# Changing a nanobody against an archaeal thioredoxin

The target is a thioredoxin from Archaea: MIKLTKRNFEQVVENSQKPVVVIFAGEWCPDCNAIYPYFQHLEETYGEEITFARAHVTKEKEFWPRKFDFQYIPTFIFFKDGTIWKKFRDEGDIERIEEVIKQVIDRE

The starting nanobody, numbered sequentially rather than by an antibody scheme: EVQLVESGGGQVETGGSLRLSCQASGSFMQGHNQAWFRQRPGKEREFVATILRQTYTTTYGSSVKGRFTISRDNAKSTVYLQMNSLKPEDTAVYYCYAWAALWQSWGQGTQVTVSS

Co-folded model of the target and the binder:
Amino acid sequence: MIKLTKRNFEQVVENSQKPVVVIFAGEWCPDCNAIYPYFQHLEETYGEEITFARAHVTKEKEFWPRKFDFQYIPTFIFFKDGTIWKKFRDEGDIERIEEVIKQVIDRE
Amino acid sequence: EVQLVESGGGQVETGGSLRLSCQASGSFMQGHNQAWFRQRPGKEREFVATILRQTYTTTYGSSVKGRFTISRDNAKSTVYLQMNSLKPEDTAVYYCYAWAALWQSWGQGTQVTVSS
Repeated sequence: MIKLTKRNFEQVVENSQKPVVVIFAGEWCPDCNAIYPYFQHLEETYGEEITFARAHVTKEKEFWPRKFDFQYIPTFIFFKDGTIWKKFRDEGDIERIEEVIKQVIDRE
Repeated sequence: EVQLVESGGGQVETGGSLRLSCQASGSFMQGHNQAWFRQRPGKEREFVATILRQTYTTTYGSSVKGRFTISRDNAKSTVYLQMNSLKPEDTAVYYCYAWAALWQSWGQGTQVTVSS
């Protein structure tokens, strides 16, 4: 899974030939930790058709929450052609993520 | 407020097995994902296993995969952690954790001690 940073954001997201799904998470986030293995499993299944990345949200720097207008972690954002395709603000239901993955890749 | 109560902890020899239980009040289990975390001596709380609320998809931490099994019984509002092939490094306080959307709750913890 790609580690997304400010420095590689354009290359990973905006210049991507594939859709990109980003998990925005933090170190002291039990929900994030409980979901990570499932998200990695999704990457094993769909990684050829969609790029998986993670971004760290720290308590001191809220760059990502301000940039993408979210307050809760984990937050999932799908990008297609360099723009936001879908954003989950209520991120407690990981099962919807696979459904959205199928939708974003089915559009060729 | 929903309460999560762990039980089944105790002392066991290396190579032994234990089954932990986490009972939740009411019909709480049907609306929430469940997980086990543990805190080893001098360490931060770490992820052990997850079971998702709708698909019952299970995932495991790398140190326990193949040895531990999470399961749930919705009729009893209970989540289980079957721990096999226990090692001294599995000694920890084990916590039940439940979450959905913006809601979360922790149990009080149950001690597991694995002796040589």

All structures and binding outcomes here are computed predictions, not measurements.

## Step 1: L52S, A101E, L102R

In the starting binder, our first baseline, Leu52 of CDR2 rests against target Tyr38, Ile94 and Glu95. In CDR3, Ala101 grazes target Asp90 and Gly92, and Leu102 meets target Tyr72. Once these changes are introduced, the predicted interaction weakens sharply. No reliable binding arrangement emerges. Lost hydrophobic contact may contribute, but the three effects cannot be separated.

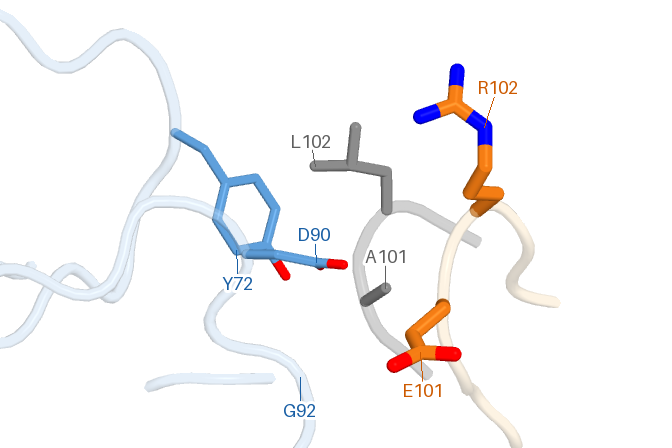
A101E and L102R overlaid on the earlier pose, with old side chains gray, new ones orange, and target Tyr72, Asp90 and Gly92 blue. Throughout, dashed lines are the polar contacts of just the one model drawn; a bond that most other predictions lack is treated as absent in the text.

## Step 2: Q54R, A100R, Q104K

Binder Gln54 hydrogen-bonds through its backbone to target Glu95, Ala100 has no steady partner, and Gln104 brushes target Asp31. These changes seem to help predicted binding and become the baseline.

Arg54 adds salt bridges to target Asp93 and Glu99, Arg100 hydrogen-bonds to the target's Gly92 backbone, and Lys104 pairs with target Asp31. The binder's Ala101 backbone also gains a bond to target Asp90. Positive charge probably suits this acidic surface, though no single change can take the credit.

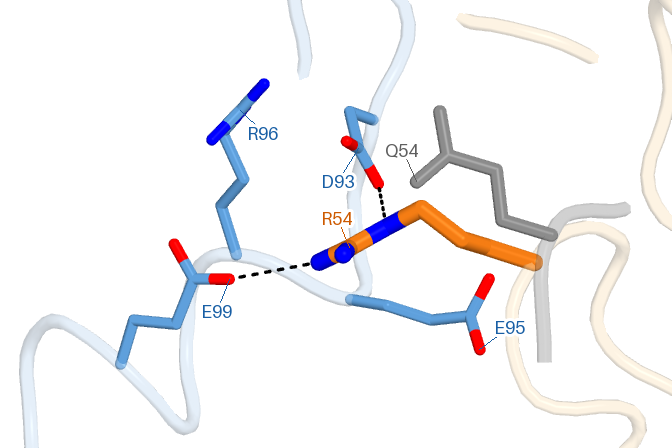
Q54R beside target Asp93, Glu95, Arg96 and Glu99.

## Step 3: A101G

Binder Ala101 touches target Asp90 and Glu91, with a backbone hydrogen bond to the former. The variant's predicted affinity is about the same as the baseline's, so alanine stays. Glycine keeps only the backbone bond, suggesting that the methyl group adds little.

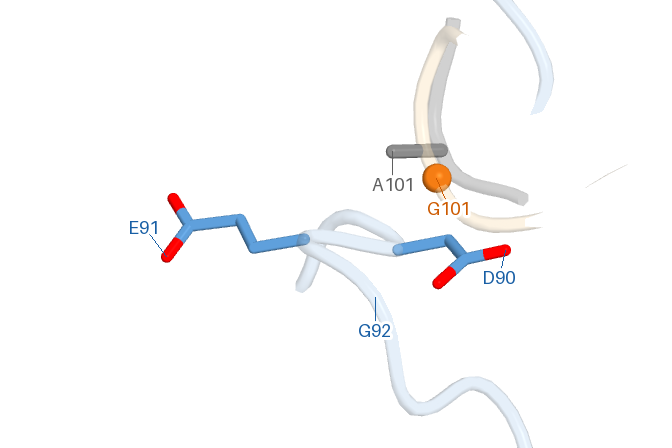
A101G beside target Asp90, Glu91 and Gly92.

## Step 4: R53M, T57I, L102I

Binder Arg53 forms a salt bridge with target Asp93 and bonds to the target's Gly92 backbone. Binder Thr57 and Leu102 touch target Tyr38 and Tyr72, respectively. With these changes, the modelled interaction persists essentially unaltered, and the baseline stands. Both isoleucines keep the old partners, while Met53 simply lies against Asp93. The salt bridge appears dispensable, unless the other changes compensate.

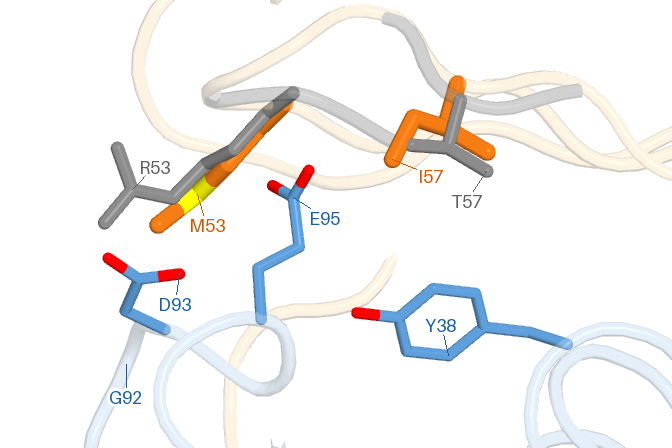
R53M and T57I with target Tyr38, Gly92, Asp93 and Glu95.

## Step 5: Y97K

In CDR3, Tyr97 lies against target Pro30 and hydrogen-bonds to target Asp31. The change seems to hurt predicted binding badly and is dropped. The binder can no longer be placed with confidence. A nearby acid is apparently not enough to let flexible lysine replace an aromatic ring.

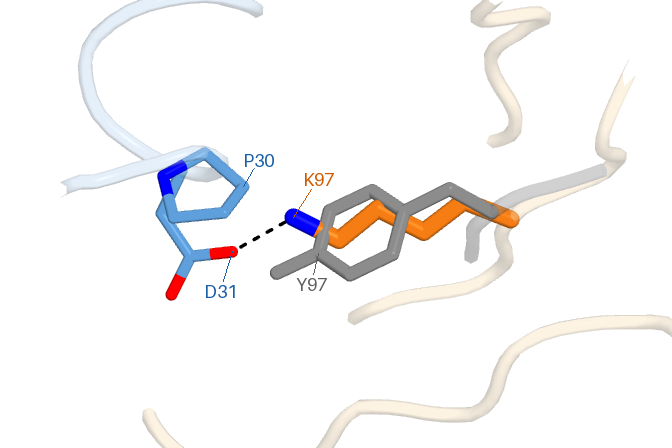
Y97K beside target Pro30 and Asp31.

## Step 6: A35S, Y97K, A101S

Binder Ala35, in CDR1, skims target Ala34; Tyr97 meets target Pro30 and Asp31; and Ala101 meets target Asp90 and Glu91. Expected affinity is far lower than that of the baseline, which stays. The docking is again uncertain. Y97K could account for this alone, so we learn little about the serines.

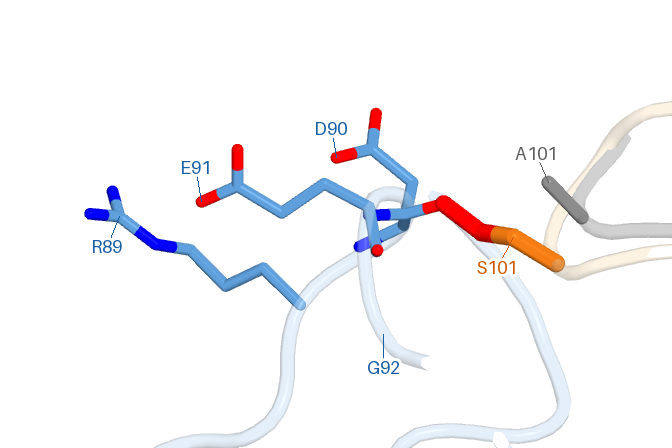
A101S with target Arg89, Asp90, Glu91 and Gly92.

## Step 7: N33H, T50I, R53S

Binder Asn33 lightly contacts target Ile94 and Glu95, Thr50 hydrogen-bonds to the target's Ala34 backbone, and Arg53 engages target Gly92 and Asp93. Once all three are replaced, the computed interaction weakens greatly, and the variant is discarded.

His33 bonds to target Gly92 and Ser53 to target Glu95, but position 53's salt bridge disappears, as do the hydrogen bonds from binder positions 50 and 100. Isoleucine has no hydroxyl to offer, and the losses plausibly outweigh the gains.

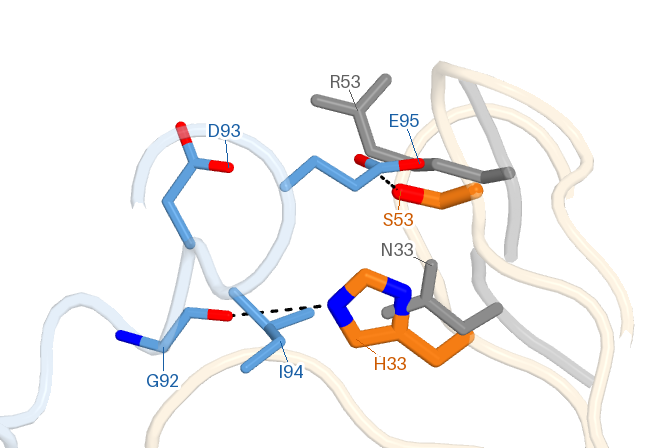
N33H and R53S with target Gly92, Asp93, Ile94 and Glu95.

## Step 8: Y97V

Binder Tyr97, the partner of target Pro30 and Asp31, becomes a small hydrophobic residue. This seems very harmful to predicted binding, so tyrosine stays. No dependable complex is obtained. Taken with lysine, valine suggests that the site needs tyrosine's ring, its hydroxyl, or both.

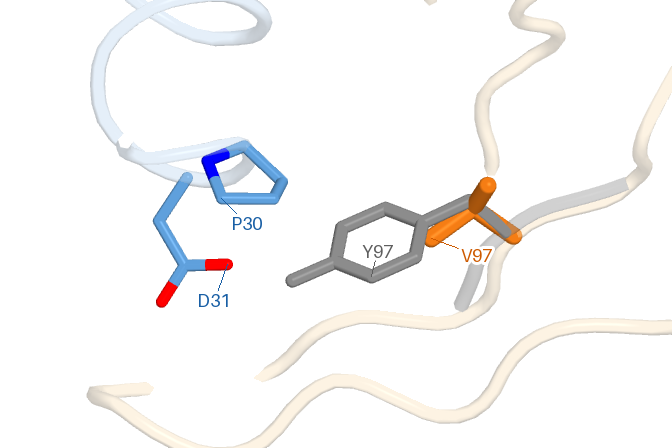
Y97V overlaid on the earlier pose, beside target Pro30 and Asp31.

## Step 9: H32A, T55S, A101G

Binder His32, in CDR1, has no consistent target contact. Thr55 touches and hydrogen-bonds to target Glu95, and Ala101 meets target Asp90 and Glu91. Predicted affinity is higher than the baseline's, and all three changes carry forward.

Ser55 and Gly101 preserve the hydrogen bonds with less bulk, while Ala32 still lacks a partner. The contacts do not explain the gain. A101G alone was neutral, which points toward the other changes or the combination.

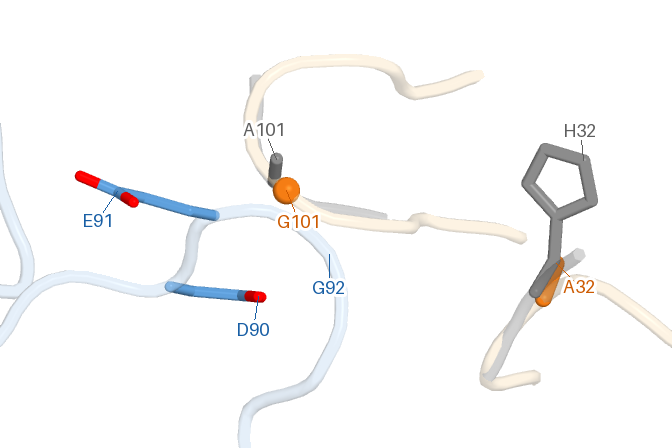
A101G and H32A with target Asp90, Glu91 and Gly92.

## Step 10: L52M, R54A, L102M

Binder Leu52 touches target Tyr38 and Glu95, Arg54 pairs with target Asp93 and Glu99, and Leu102 meets target Tyr72. With these substitutions, the predicted interaction weakens markedly, and none is kept.

Met102 retains its partner, but Met52 loses Tyr38 and Ala54 forms no salt bridges. Binder Arg53 also loses its bridge, and Arg100 its hold on target Gly92. Disruption of this arginine network is a likely cause.

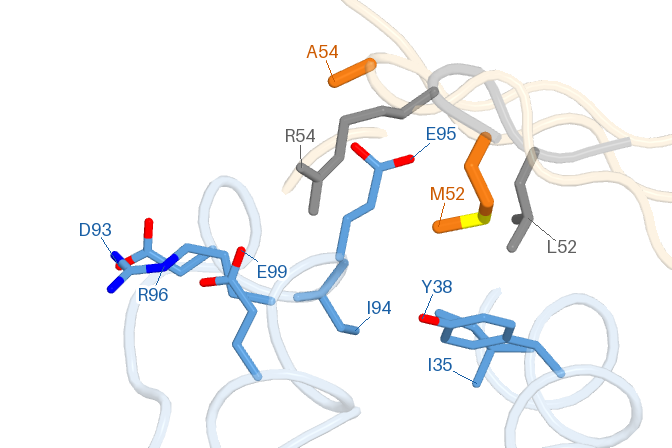
R54A and L52M with target residues including Tyr38, Asp93, Glu95 and Glu99.

## Step 11: N33T, L52Y, Y97F

Binder Asn33 grazes target Ile94, Leu52 meets target Tyr38 and Glu95, and Tyr97 covers target Pro30 and Asp31. The trio seems to hurt modelled binding severely and is dropped. There is no trustworthy arrangement to inspect. Crowding at position 52 and the missing hydroxyl at 97 are both possible explanations.

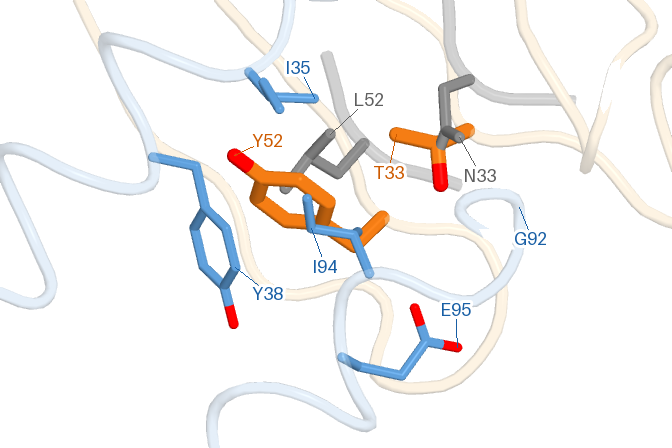
L52Y and N33T with target residues including Tyr38, Ile94 and Glu95.

## Step 12: A32Y, S55T, G101S

Binder Ala32 has no regular partner, Ser55 bonds to target Glu95, and Gly101 bonds to target Asp90. Computed affinity is lower, so the baseline holds. Tyr32 finds no steady contact and Thr55 keeps the Glu95 bonds, but Ser101 loses the backbone bond to Asp90, which may explain the decline.

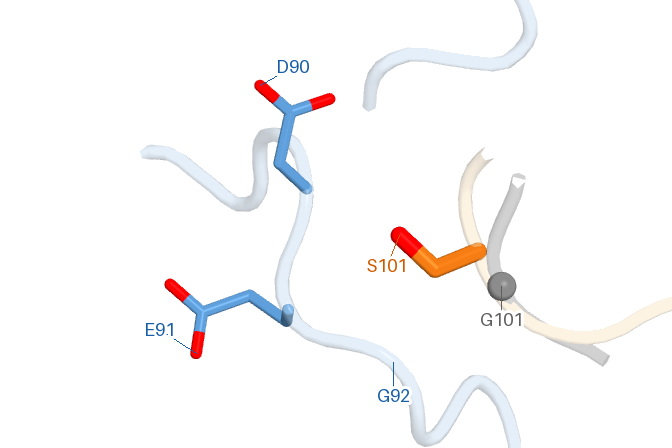
G101S beside target Asp90, Glu91 and Gly92.

## Step 13: W99F

In CDR3, Trp99 sits against target Asp31 and Ala34. Once phenylalanine is introduced, the predicted interaction strengthens, giving a new baseline. Phe99 keeps both partners and adds target Ile35, so the smaller ring probably fits this helical surface better. The gain comes although binder Arg54 now approaches the similarly charged target Arg96.

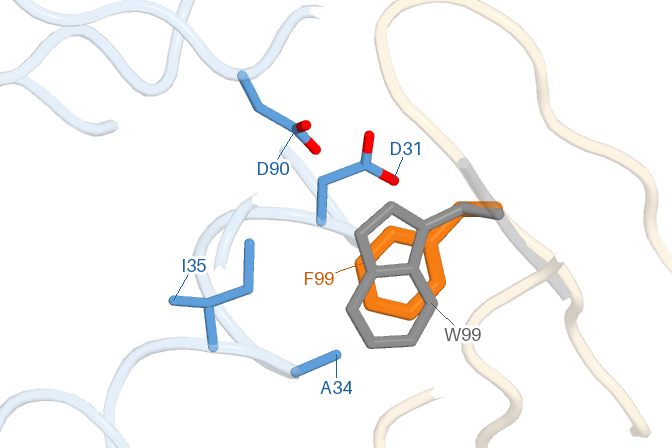
W99F with target Asp31, Ala34, Ile35 and Asp90.

## Step 14: G101K

Binder Gly101 hydrogen-bonds through its backbone to target Asp90. The change seems to hurt predicted binding, and glycine stays. Lys101 bonds instead to the target's Glu91 backbone and touches target Gly92, to which binder Arg53 loses its bond. The long side chain may shift how the loops meet.

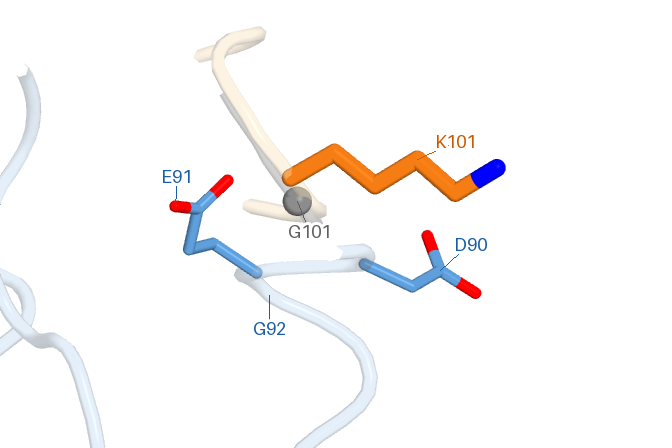
G101K beside target Asp90, Glu91 and Gly92.

## Step 15: R54S, F99R, R100K

Binder Arg54 bridges target Asp93 and Glu99, Phe99 covers target Asp31, Ala34 and Ile35, and Arg100 bonds to target Gly92. Expected affinity falls far below that of the baseline, which is retained.

Arg99 gains salt bridges to target Asp31 and Asp90 but leaves Ala34 and Ile35. Ser54 lacks the old bridges, and Lys100 has no steady partner. New charge pairs apparently cannot repay these losses.

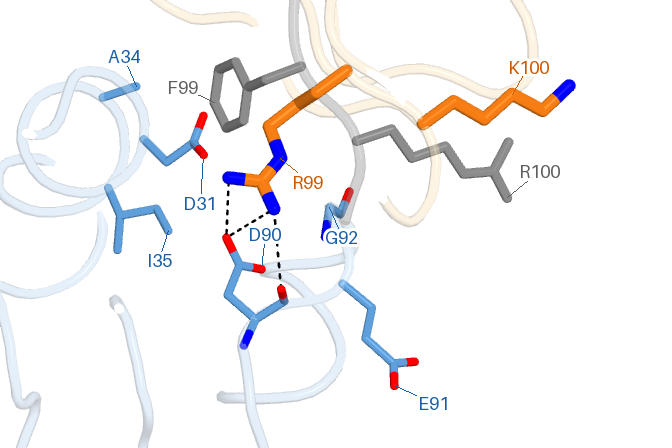
F99R and R100K with target residues including Asp31, Ala34, Asp90 and Gly92.

## Step 16: R53K, F99Y, G101L

Binder Arg53 engages target Gly92 and Asp93, Phe99 meets target Asp31, Ala34 and Ile35, and Gly101 bonds to target Asp90. After these changes, the modelled interaction weakens drastically, and the baseline stands. The binder's placement is unresolved. Bulk at 101 is a suspect, given G101K, but is not isolated here.

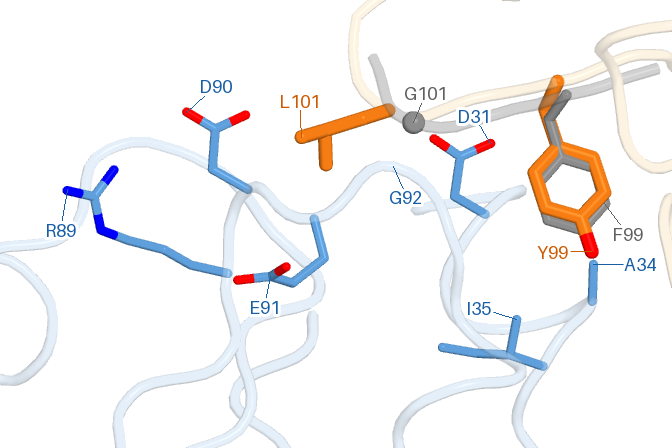
F99Y and G101L with target residues including Asp31, Ala34, Ile35 and Asp90.

## What this target wants

The best design carries H32A, Q54R, T55S, W99F, A100R, A101G and Q104K: EVQLVESGGGQVETGGSLRLSCQASGSFMQGANQAWFRQRPGKEREFVATILRRSYTTTYGSSVKGRFTISRDNAKSTVYLQMNSLKPEDTAVYYCYAFRGLWKSWGQGTQVTVSS

It is predicted to bind far better than the starting nanobody, with moderate confidence in the interface.

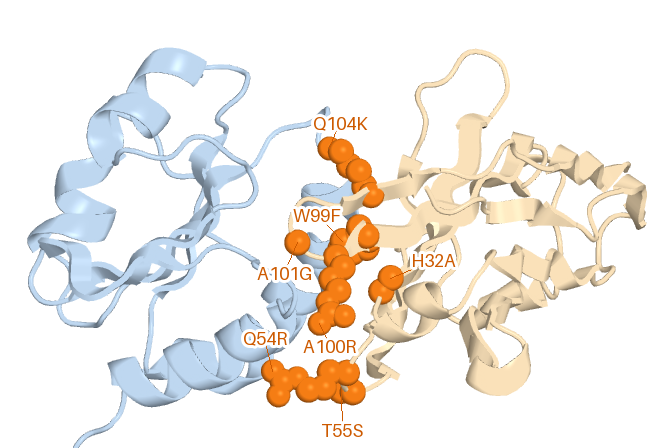
The final complex, with the target pale blue, the binder pale orange, and changed side chains as orange spheres.

Against the target's helical surface from Pro30 to Tyr38, the predictions favor aromatic binder residues: tyrosine at 97, and phenylalanine over tryptophan at 99. Single changes support both. Binder Phe37, Phe47, Thr59 and Trp106 also cover this surface but are untested, while Thr50 and Leu52 are replaced only in unfavorable combinations.

Along the target's acidic stretch from Asp90 to Glu99, they favor positive charge and hydrogen bonding: binder arginines at 54 and 100 and a small hydroxyl side chain at 55, although this evidence comes from grouped changes. Binder position 101 does best with glycine or alanine, which keep the backbone bond to target Asp90.

The predictions argue against replacing binder Tyr97, enlarging 101 beyond alanine, or stripping out the arginine network. They also discourage adding positive charge wherever an acid is near, since lysine at either 97 or 101 lowers predicted affinity.